# Fitting a helical minibinder to an Smr domain protein

How does a small protein cover a surface where oily side chains sit right beside charged ones and exposed backbone? Burying the oily groups is favorable, but any polar group shut away from water needs a new partner. That is the problem posed by our target, an Smr domain-containing protein from Bacteroidota.

The target sequence: MEQERYDIEKDKNDFVYWFFSEGPRGRIKKGVRFRHMPDVGKNAFNLAFGDWEDSTKSLDDRVVSNNGDHLKVLHSVAEAVREFMNLWPDAVLHVRGSTSSRTRLYQMGIASFWKEISQEFEIWGKEGKEWGPFKKGVNYGEFLLFKKIN

The starting minibinder, 68 residues long: MDDQELYKEMLEIASEIFKNLGDFEFVKEKFKKMDSIFLLILDKLSDKQLEKGMYLYFKIEQFIEENE

Backbone model:
């Protein structure tokens, strides 16, 4: 069963997308930010999402707002990823949460939407010090996501 | 092992945590068990079960974060 998503907007900066989460804790602006990491690789980007503060142009990715809409939020993030990867098809996204719980949140999203995202993307996870193709149920600390070759 | 039995066990662990918030080491130990179970069944739960599990998971995690 497909999860609903929020309507996402791309900022003038191609590296930021935003949407509004709505739930019992109110209306919360969320941001999805892709940050170029040229020191890691030519096409390397970091993916982060969290609460977006317009006045500081900053992302709070340390706290989960717990607005009763986790799956809808994660589906919205997945759509932002899809849109970014359409603009930057050679990008390699590095995904690691600022906390272990934020990393688990990303994993929950990957696992929940696996059927959708694995058709277009390669997803790798880092278990300890070793990278390998993503497997459900493995305790990962970091992920890589990129478009399938050919 | 039945994924629905594991889900029920995960909810029982969450209940134990909420009944014992004054014992911080107990909370942390039980949360590790909760996380392990949740990880195993993530792709087997209904959307409603998954959303409830995520709500409880992050509520307990926030408690842990606030108390070191």
């Amino acid at each position: 069963m497909e999860q609903e998503r929020y309507d996402i907007e791309k900022d003038k900066n191609d590296f930021v997308y935003w949407f509004f989460s709505e739930g019992p804790r109110g209306r919360i602006k969320k941001g999805v930010r892709f940050r170029h990491m040229p020191d890691v690789g030519k096409n390397a980007f970091n993916l982060a999402f969290g609460d977006w503060e317009d006045s500081t142009k900053s992302l709070d990715d340390r706290v989960v707002s717990n607005n009763g809409d986790h799956l809808k939020v994660l589906h919205s993030v997945a759509e932002a990823v899809r849109e970014f990867m359409n603009l930057w098809p050679d990008a390699v996204l590095h995904v690691r949460g600022s906390t272990s719980s934020r990393t688990r949140l990303y994993q929950m999203g990957i696992a929940s939407f696996w059927k959708e995202i694995s058709q277009e993307f390669e997803i790798w996870g880092k278990e300890g010090k070793e990278w390998g193709p993503f497997k459900k149920g493995v305790n990962y600390g970091e992920f890589l996501l990129f478009k399938k070759i050919n | 092992m039945d994924d629905q039995e594991l889900y029920k066990e995960m909810l029982e662990i969450a209940s134990e945590i909420f009944k014992n918030l004054g014992d911080f080491e107990f909370v942390k130990e039980k949360f590790k068990k909760m996380d392990s179970i949740f990880l195993l069944i993530l792709d087997k739960l209904s959307d409603k079960q998954l959303e409830k599990g995520m709500y409880l998971y992050f509520k307990i995690e926030q408690f842990i974060e606030e108390n070191e």

All structures and binding changes described here are computed predictions, and none has been measured. Each trial edits the working design, meaning the best one so far.

## Helix 3 and the surface around the target's Met108

Does the variant with phenylalanine in place of Met54 gain or lose affinity for the target? It loses a great deal of predicted affinity. On the binder's helix 3, Met54 lies against the target's His70 and Met108. With phenylalanine, no reliable bound arrangement emerges, perhaps because a rigid ring cannot fit where a flexible chain does. Methionine stays.

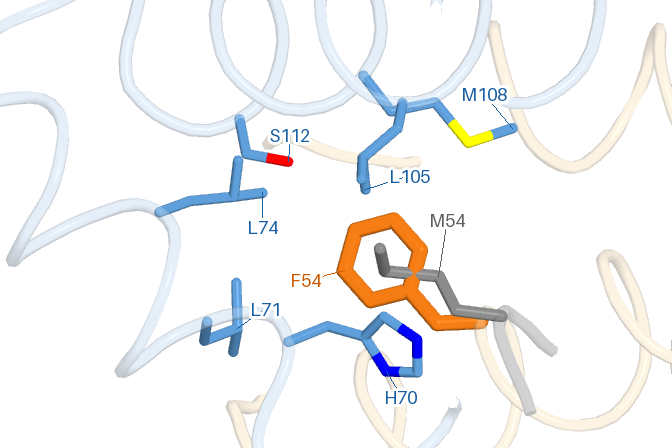
Phenylalanine (orange) in place of Met54 (gray), with target residues including His70, Leu71 and Met108 in blue. Each close-up shows one of several predicted models, with close polar atoms joined by dashes; the text goes by what most predictions agree on, which may be fewer bonds.

Is alanine in place of Lys59 deleterious to binding? No, it is predicted to be about neutral. Both side chains only graze the target's Asn66 from helix 3, so there seems little to lose or gain. The working design keeps its lysine.

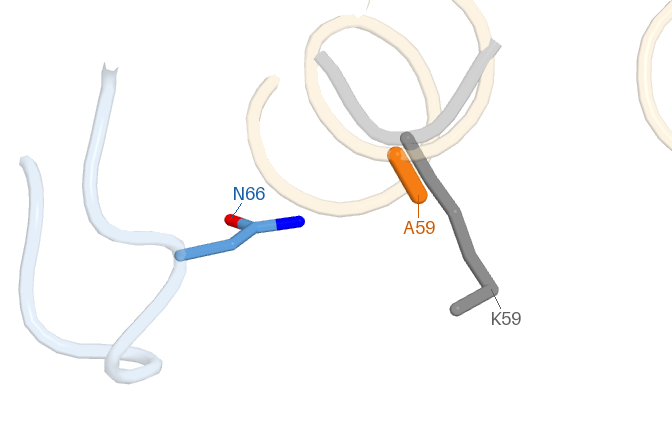
Alanine in place of Lys59, beside the target's Asn66.

Could glutamine in place of Asp43, tyrosine in place of Glu51 and glutamine in place of Met54 cost the binder some grip? Yes, the modelled grip loosens sharply, and the edits are dropped. The binder's loop residue Asp43 normally forms a salt bridge with the target's Lys136, while its Glu51 hydrogen-bonds to the target backbone at Asp69, His70 and Leu71. Glutamine also makes position 54 polar. The variant cannot be placed with confidence, and no single edit can be blamed.

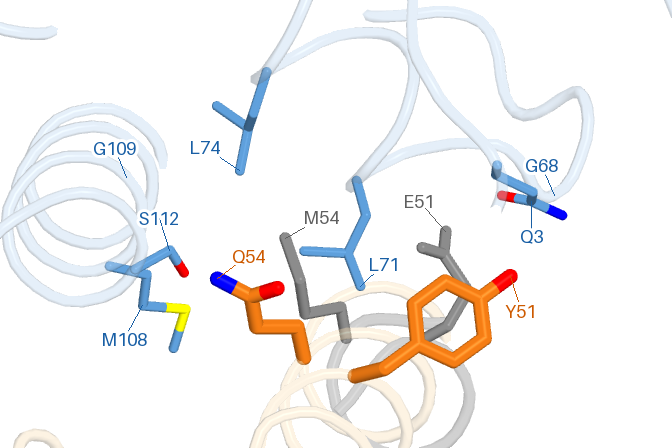
Glutamine in place of Met54 and tyrosine in place of Glu51, near the target's Gly68, Leu71 and Met108.

If we introduce arginine in place of Phe38, does binding go down? Yes, predicted binding drops steeply. Phe38 reaches from the binder's helix 2 to the target's Met108. Arginine would bring positive charge to this oily contact, near the target's own Arg104, which may be why no convincing complex forms. Phenylalanine remains.

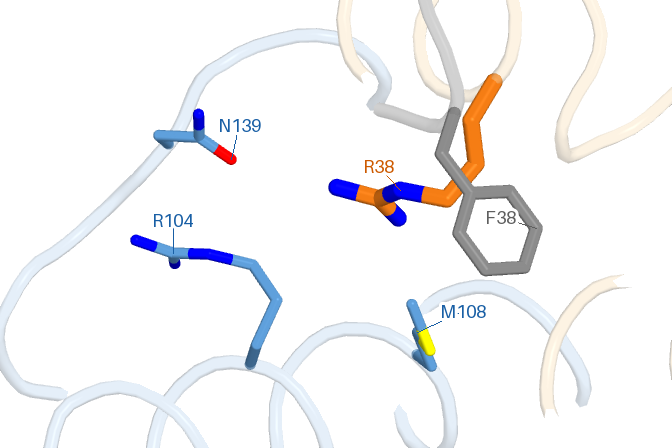
Arginine in place of Phe38, with the target's Arg104, Met108 and Asn139.

## Along the target helix at Ser101

Do lysine in place of Ser36, serine in place of Tyr55 and phenylalanine in place of Glu61 disrupt association with the target? No, they promote it in the prediction. On helix 3, Glu61's hydrogen bond to the target's Ser101 gives way to a ring lying across Ser100, Ser101 and Arg104. Binder Ser55 hydrogen-bonds to the target's Asn66 without tyrosine's packing, and position 36 makes no lasting contact either way.

Elsewhere, new hydrogen bonds link binder Asp35 to target Asn139 and binder Glu51 to target His70. The ring's broader coverage plausibly helps, but the gain belongs to the set, and all three edits enter the working design.

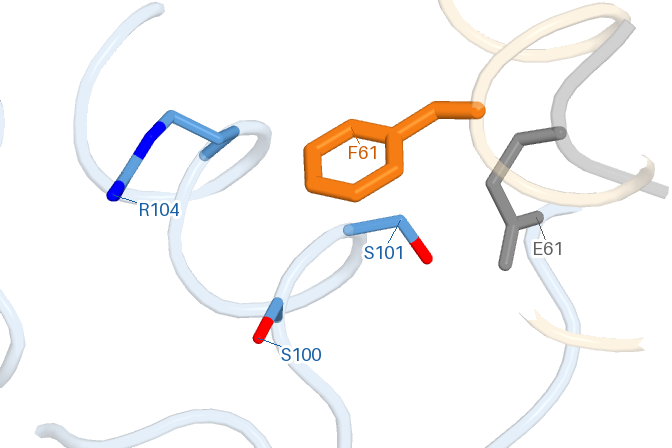
Phenylalanine in place of Glu61, with the target's Ser100, Ser101 and Arg104.

Does tyrosine in place of Phe58 raise or lower affinity? It lowers predicted affinity markedly. From helix 3, Phe58 nestles among the target's Val64, Ser101, Arg104, Leu105 and Met108. Tyrosine keeps only Val64 and Ser101. Its hydroxyl needs both room and a polar partner, and may force the ring out of its seat. The edit is discarded.

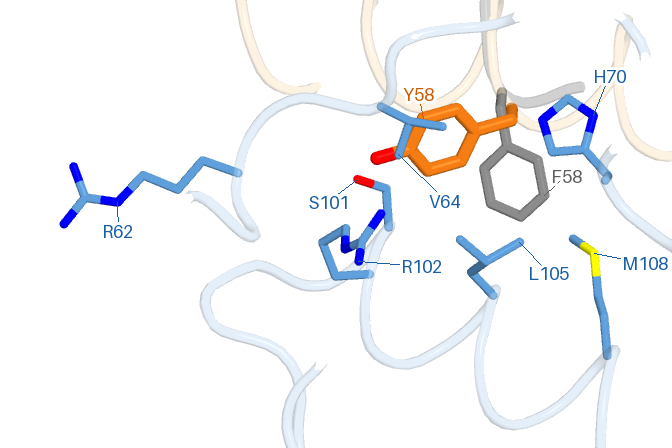
Tyrosine in place of Phe58, among the target's Val64, Ser101, Leu105 and Met108.

Is it harmful to combine valine in place of Phe58, histidine in place of Phe61 and alanine in place of Gln62? Yes, it is severely harmful to predicted binding. The edits remove both phenyl rings from the target helix and shorten a side chain that touches the target's Val64. Lost packing is a likely cause, though the complex is too uncertain to inspect. None is kept.

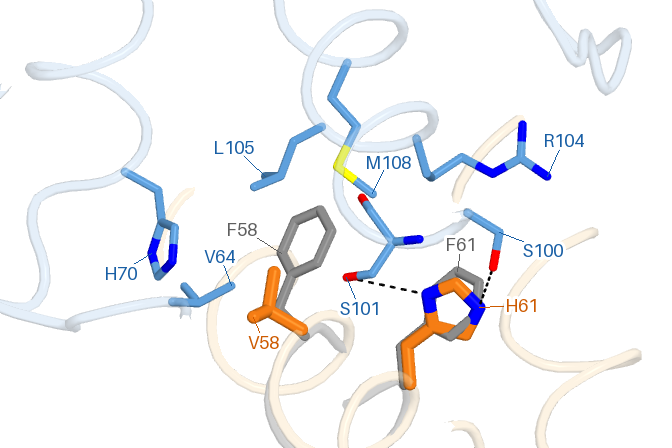
Valine in place of Phe58 and histidine in place of Phe61, near the target's Val64, Ser101 and Arg104.

## The edge by the target's Leu71

Could proline in place of Asp47 loosen the binder's hold? No, the modelled hold tightens, and proline joins the working design. Asp47 rests against the target's Leu71, whereas proline hardly reaches it, so the contacts do not explain the gain. Proline often suits a helix's first turn, and it may steady the start of helix 3.

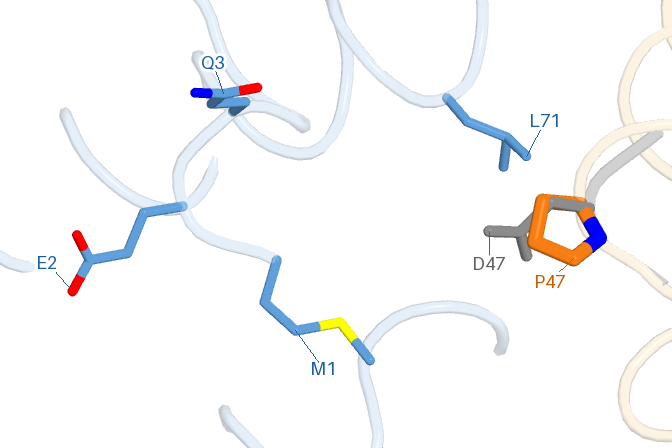
Proline in place of Asp47, with the target's Gln3 and Leu71.

## The face around the target's Arg104

With aspartate in place of Phe38, does binding fall? Yes, computed binding falls a long way. Aspartate forms a salt bridge with the target's Arg104, but the contact with target Met108 disappears, and binder Phe61 no longer rests on that arginine. An ion pair apparently cannot repay the lost packing, so Phe38 stays.

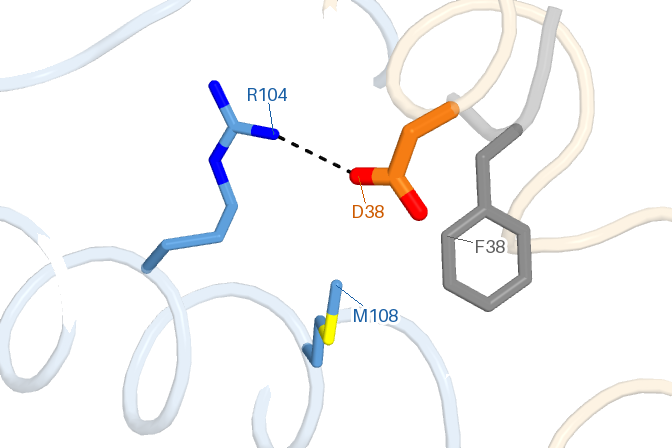
Aspartate in place of Phe38, beside the target's Arg104 and Met108.

Is association disrupted by histidine in place of Leu39, tyrosine in place of Leu42 and glutamate in place of Phe58? Yes, predicted association suffers badly, and the set is rejected. On helix 2, His39 adds hydrogen bonds to the target's Gly137 and Asn139, and Tyr42 touches the target's Ala111 as well as Met108. Binder Glu58 pairs with the target's His70 and Arg102 but loses Ser101, Arg104 and Met108. Burying a charge in the ring's place may outweigh the new bonds, though this trial does not isolate it.

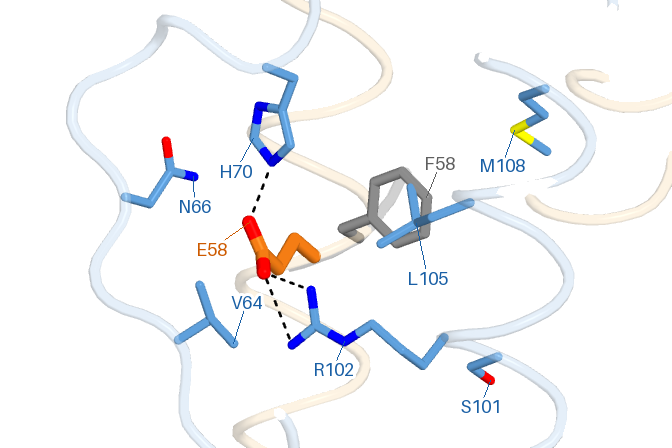
Glutamate in place of Phe58, with the target's Val64, His70, Arg102 and Leu105.

Does the binder gain or lose affinity with leucine in place of Phe61? It is predicted to lose heavily. Leucine touches the target's Ser101 but misses Ser100 and Arg104, and binder Gln62 loses its hydrogen bond to the target's Val64 backbone. Being hydrophobic seems insufficient here without the breadth of a ring. Phe61 is retained.

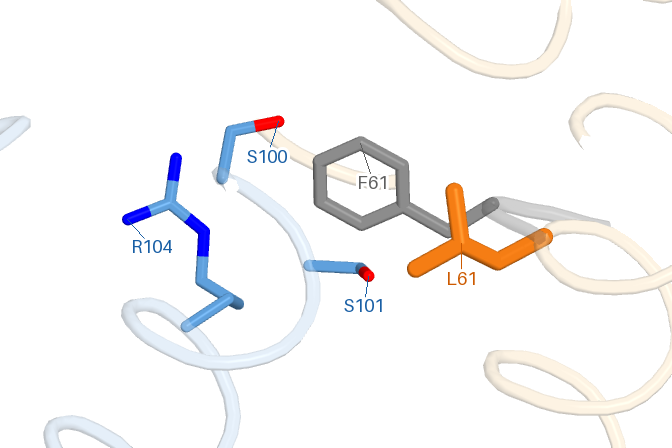
Leucine in place of Phe61, with the target's Ser100, Ser101 and Arg104.

## The binder's loop and nearby helix 3

Are glycine in place of Asp43, valine in place of Leu50 and glutamate in place of Lys59 deleterious together? No, they are predicted to be advantageous, and all are carried forward. Glycine gives up the salt bridge to the target's Lys136, valine keeps leucine's contact with the target's Leu71, and glutamate finds no steady partner. These contacts leave the improvement unexplained, though the salt bridge appears dispensable in this combination.

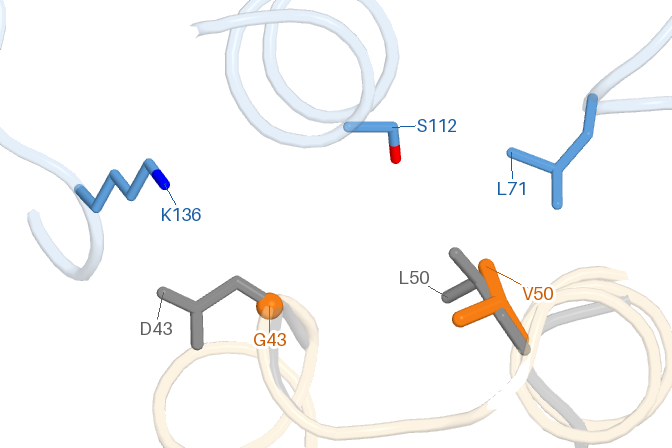
Valine in place of Leu50 and glycine in place of Asp43, with the target's Leu71, Ser112 and Lys136.

## Either side of the target's Met108

Could leucine in place of Phe38 weaken the grip? Yes, the expected grip is far weaker. Leucine still meets the target's Met108, although binder Asp35 loses its hydrogen bond to target Asn139. Taken with arginine and aspartate, this suggests that position 38 depends on phenylalanine's size and shape as well as its oiliness. The ring stays.

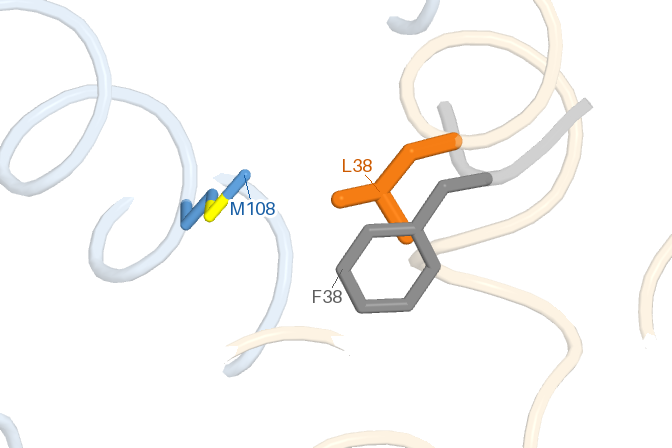
Leucine in place of Phe38, beside the target's Met108.

If we put alanine in place of Phe58, does binding go down? Yes, it plunges in the prediction. Of the ring's target partners, alanine reaches only Val64, probably leaving a hollow beside Leu105 and Met108. Binder Leu39 picks up contacts elsewhere without making good the loss, and the edit is set aside.

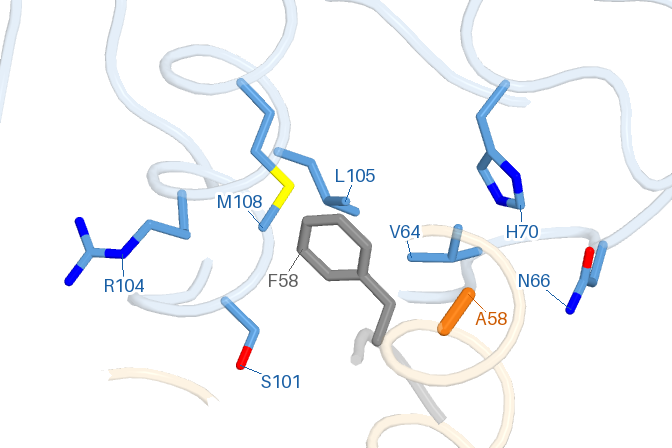
Alanine in place of Phe58, among the target's Val64, Ser101, Leu105 and Met108.

## Beside the target's His70 and Leu71

Do phenylalanine in place of Val50, tyrosine in place of Glu51 and asparagine in place of Glu65 disrupt association? Yes, modelled association is so disrupted that no dependable complex remains. The two glutamates normally tie helix 3 to the target backbone, Glu51 around the target's His70 and Glu65 at its Ser100 and Ser101. Losing those ties, crowding the target's Leu71, or both could be responsible. The working design is unchanged.

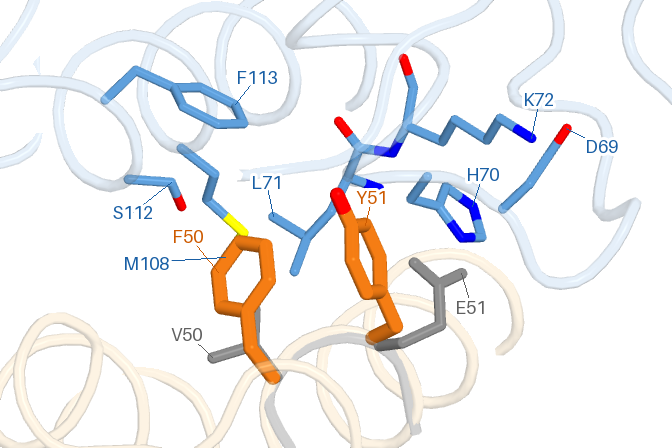
Tyrosine in place of Glu51 and phenylalanine in place of Val50, laid onto the earlier design's pose near the target's Asp69, His70 and Leu71.

Is affinity gained or lost with tryptophan in place of Val50? Much predicted affinity is lost. Valine touches only the target's Leu71, while tryptophan also reaches His70, Leu74 and Ser112, hydrogen-bonding to the serine. The added contacts do not explain the loss, but such a bulky ring may fit only with strain. Valine is kept.

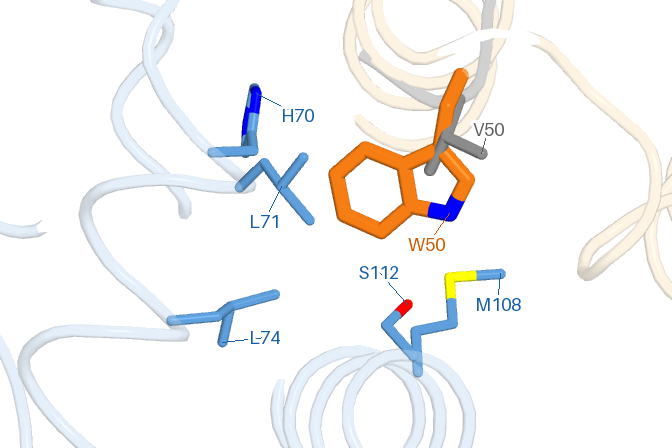
Tryptophan in place of Val50, with the target's His70, Leu71, Leu74 and Ser112.

## The whole interface

The best design carries Lys36, Gly43, Pro47, Val50, Ser55, Glu59 and Phe61. It is predicted to bind far better than the starting design, with a confidently modelled interface.

Its sequence: MDDQELYKEMLEIASEIFKNLGDFEFVKEKFKKMDKIFLLILGKLSPKQVEKGMSLYFEIFQFIEENE

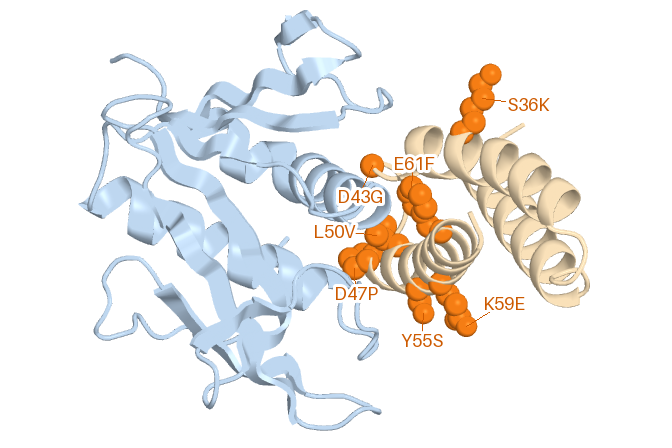
The final complex, with the target in pale blue, the binder in pale orange and side chains that differ from the start as orange spheres.

The predictions favor a hydrophobic cluster around the target's Met108, built from the binder's Phe38, Leu42, Met54, Tyr57 and Phe58, with Phe61 extending the cover over the target's Ser101 and Arg104. Phenylalanine beats every alternative tried at binder positions 38, 58 and 61, whereas position 54 prefers flexible methionine.

Around that cluster, the favored design keeps Glu51 and Glu65 bonded to the target backbone and Asp35 paired with the target's Arg104, though none of these acids is tested alone. Proline suits binder position 47, and a modest aliphatic side chain suits position 50. The predictions argue against charging or shrinking the core rings, adding a hydroxyl at 58, or putting a bulky ring at 50 or 54, even where an edit brings a new hydrogen bond or salt bridge.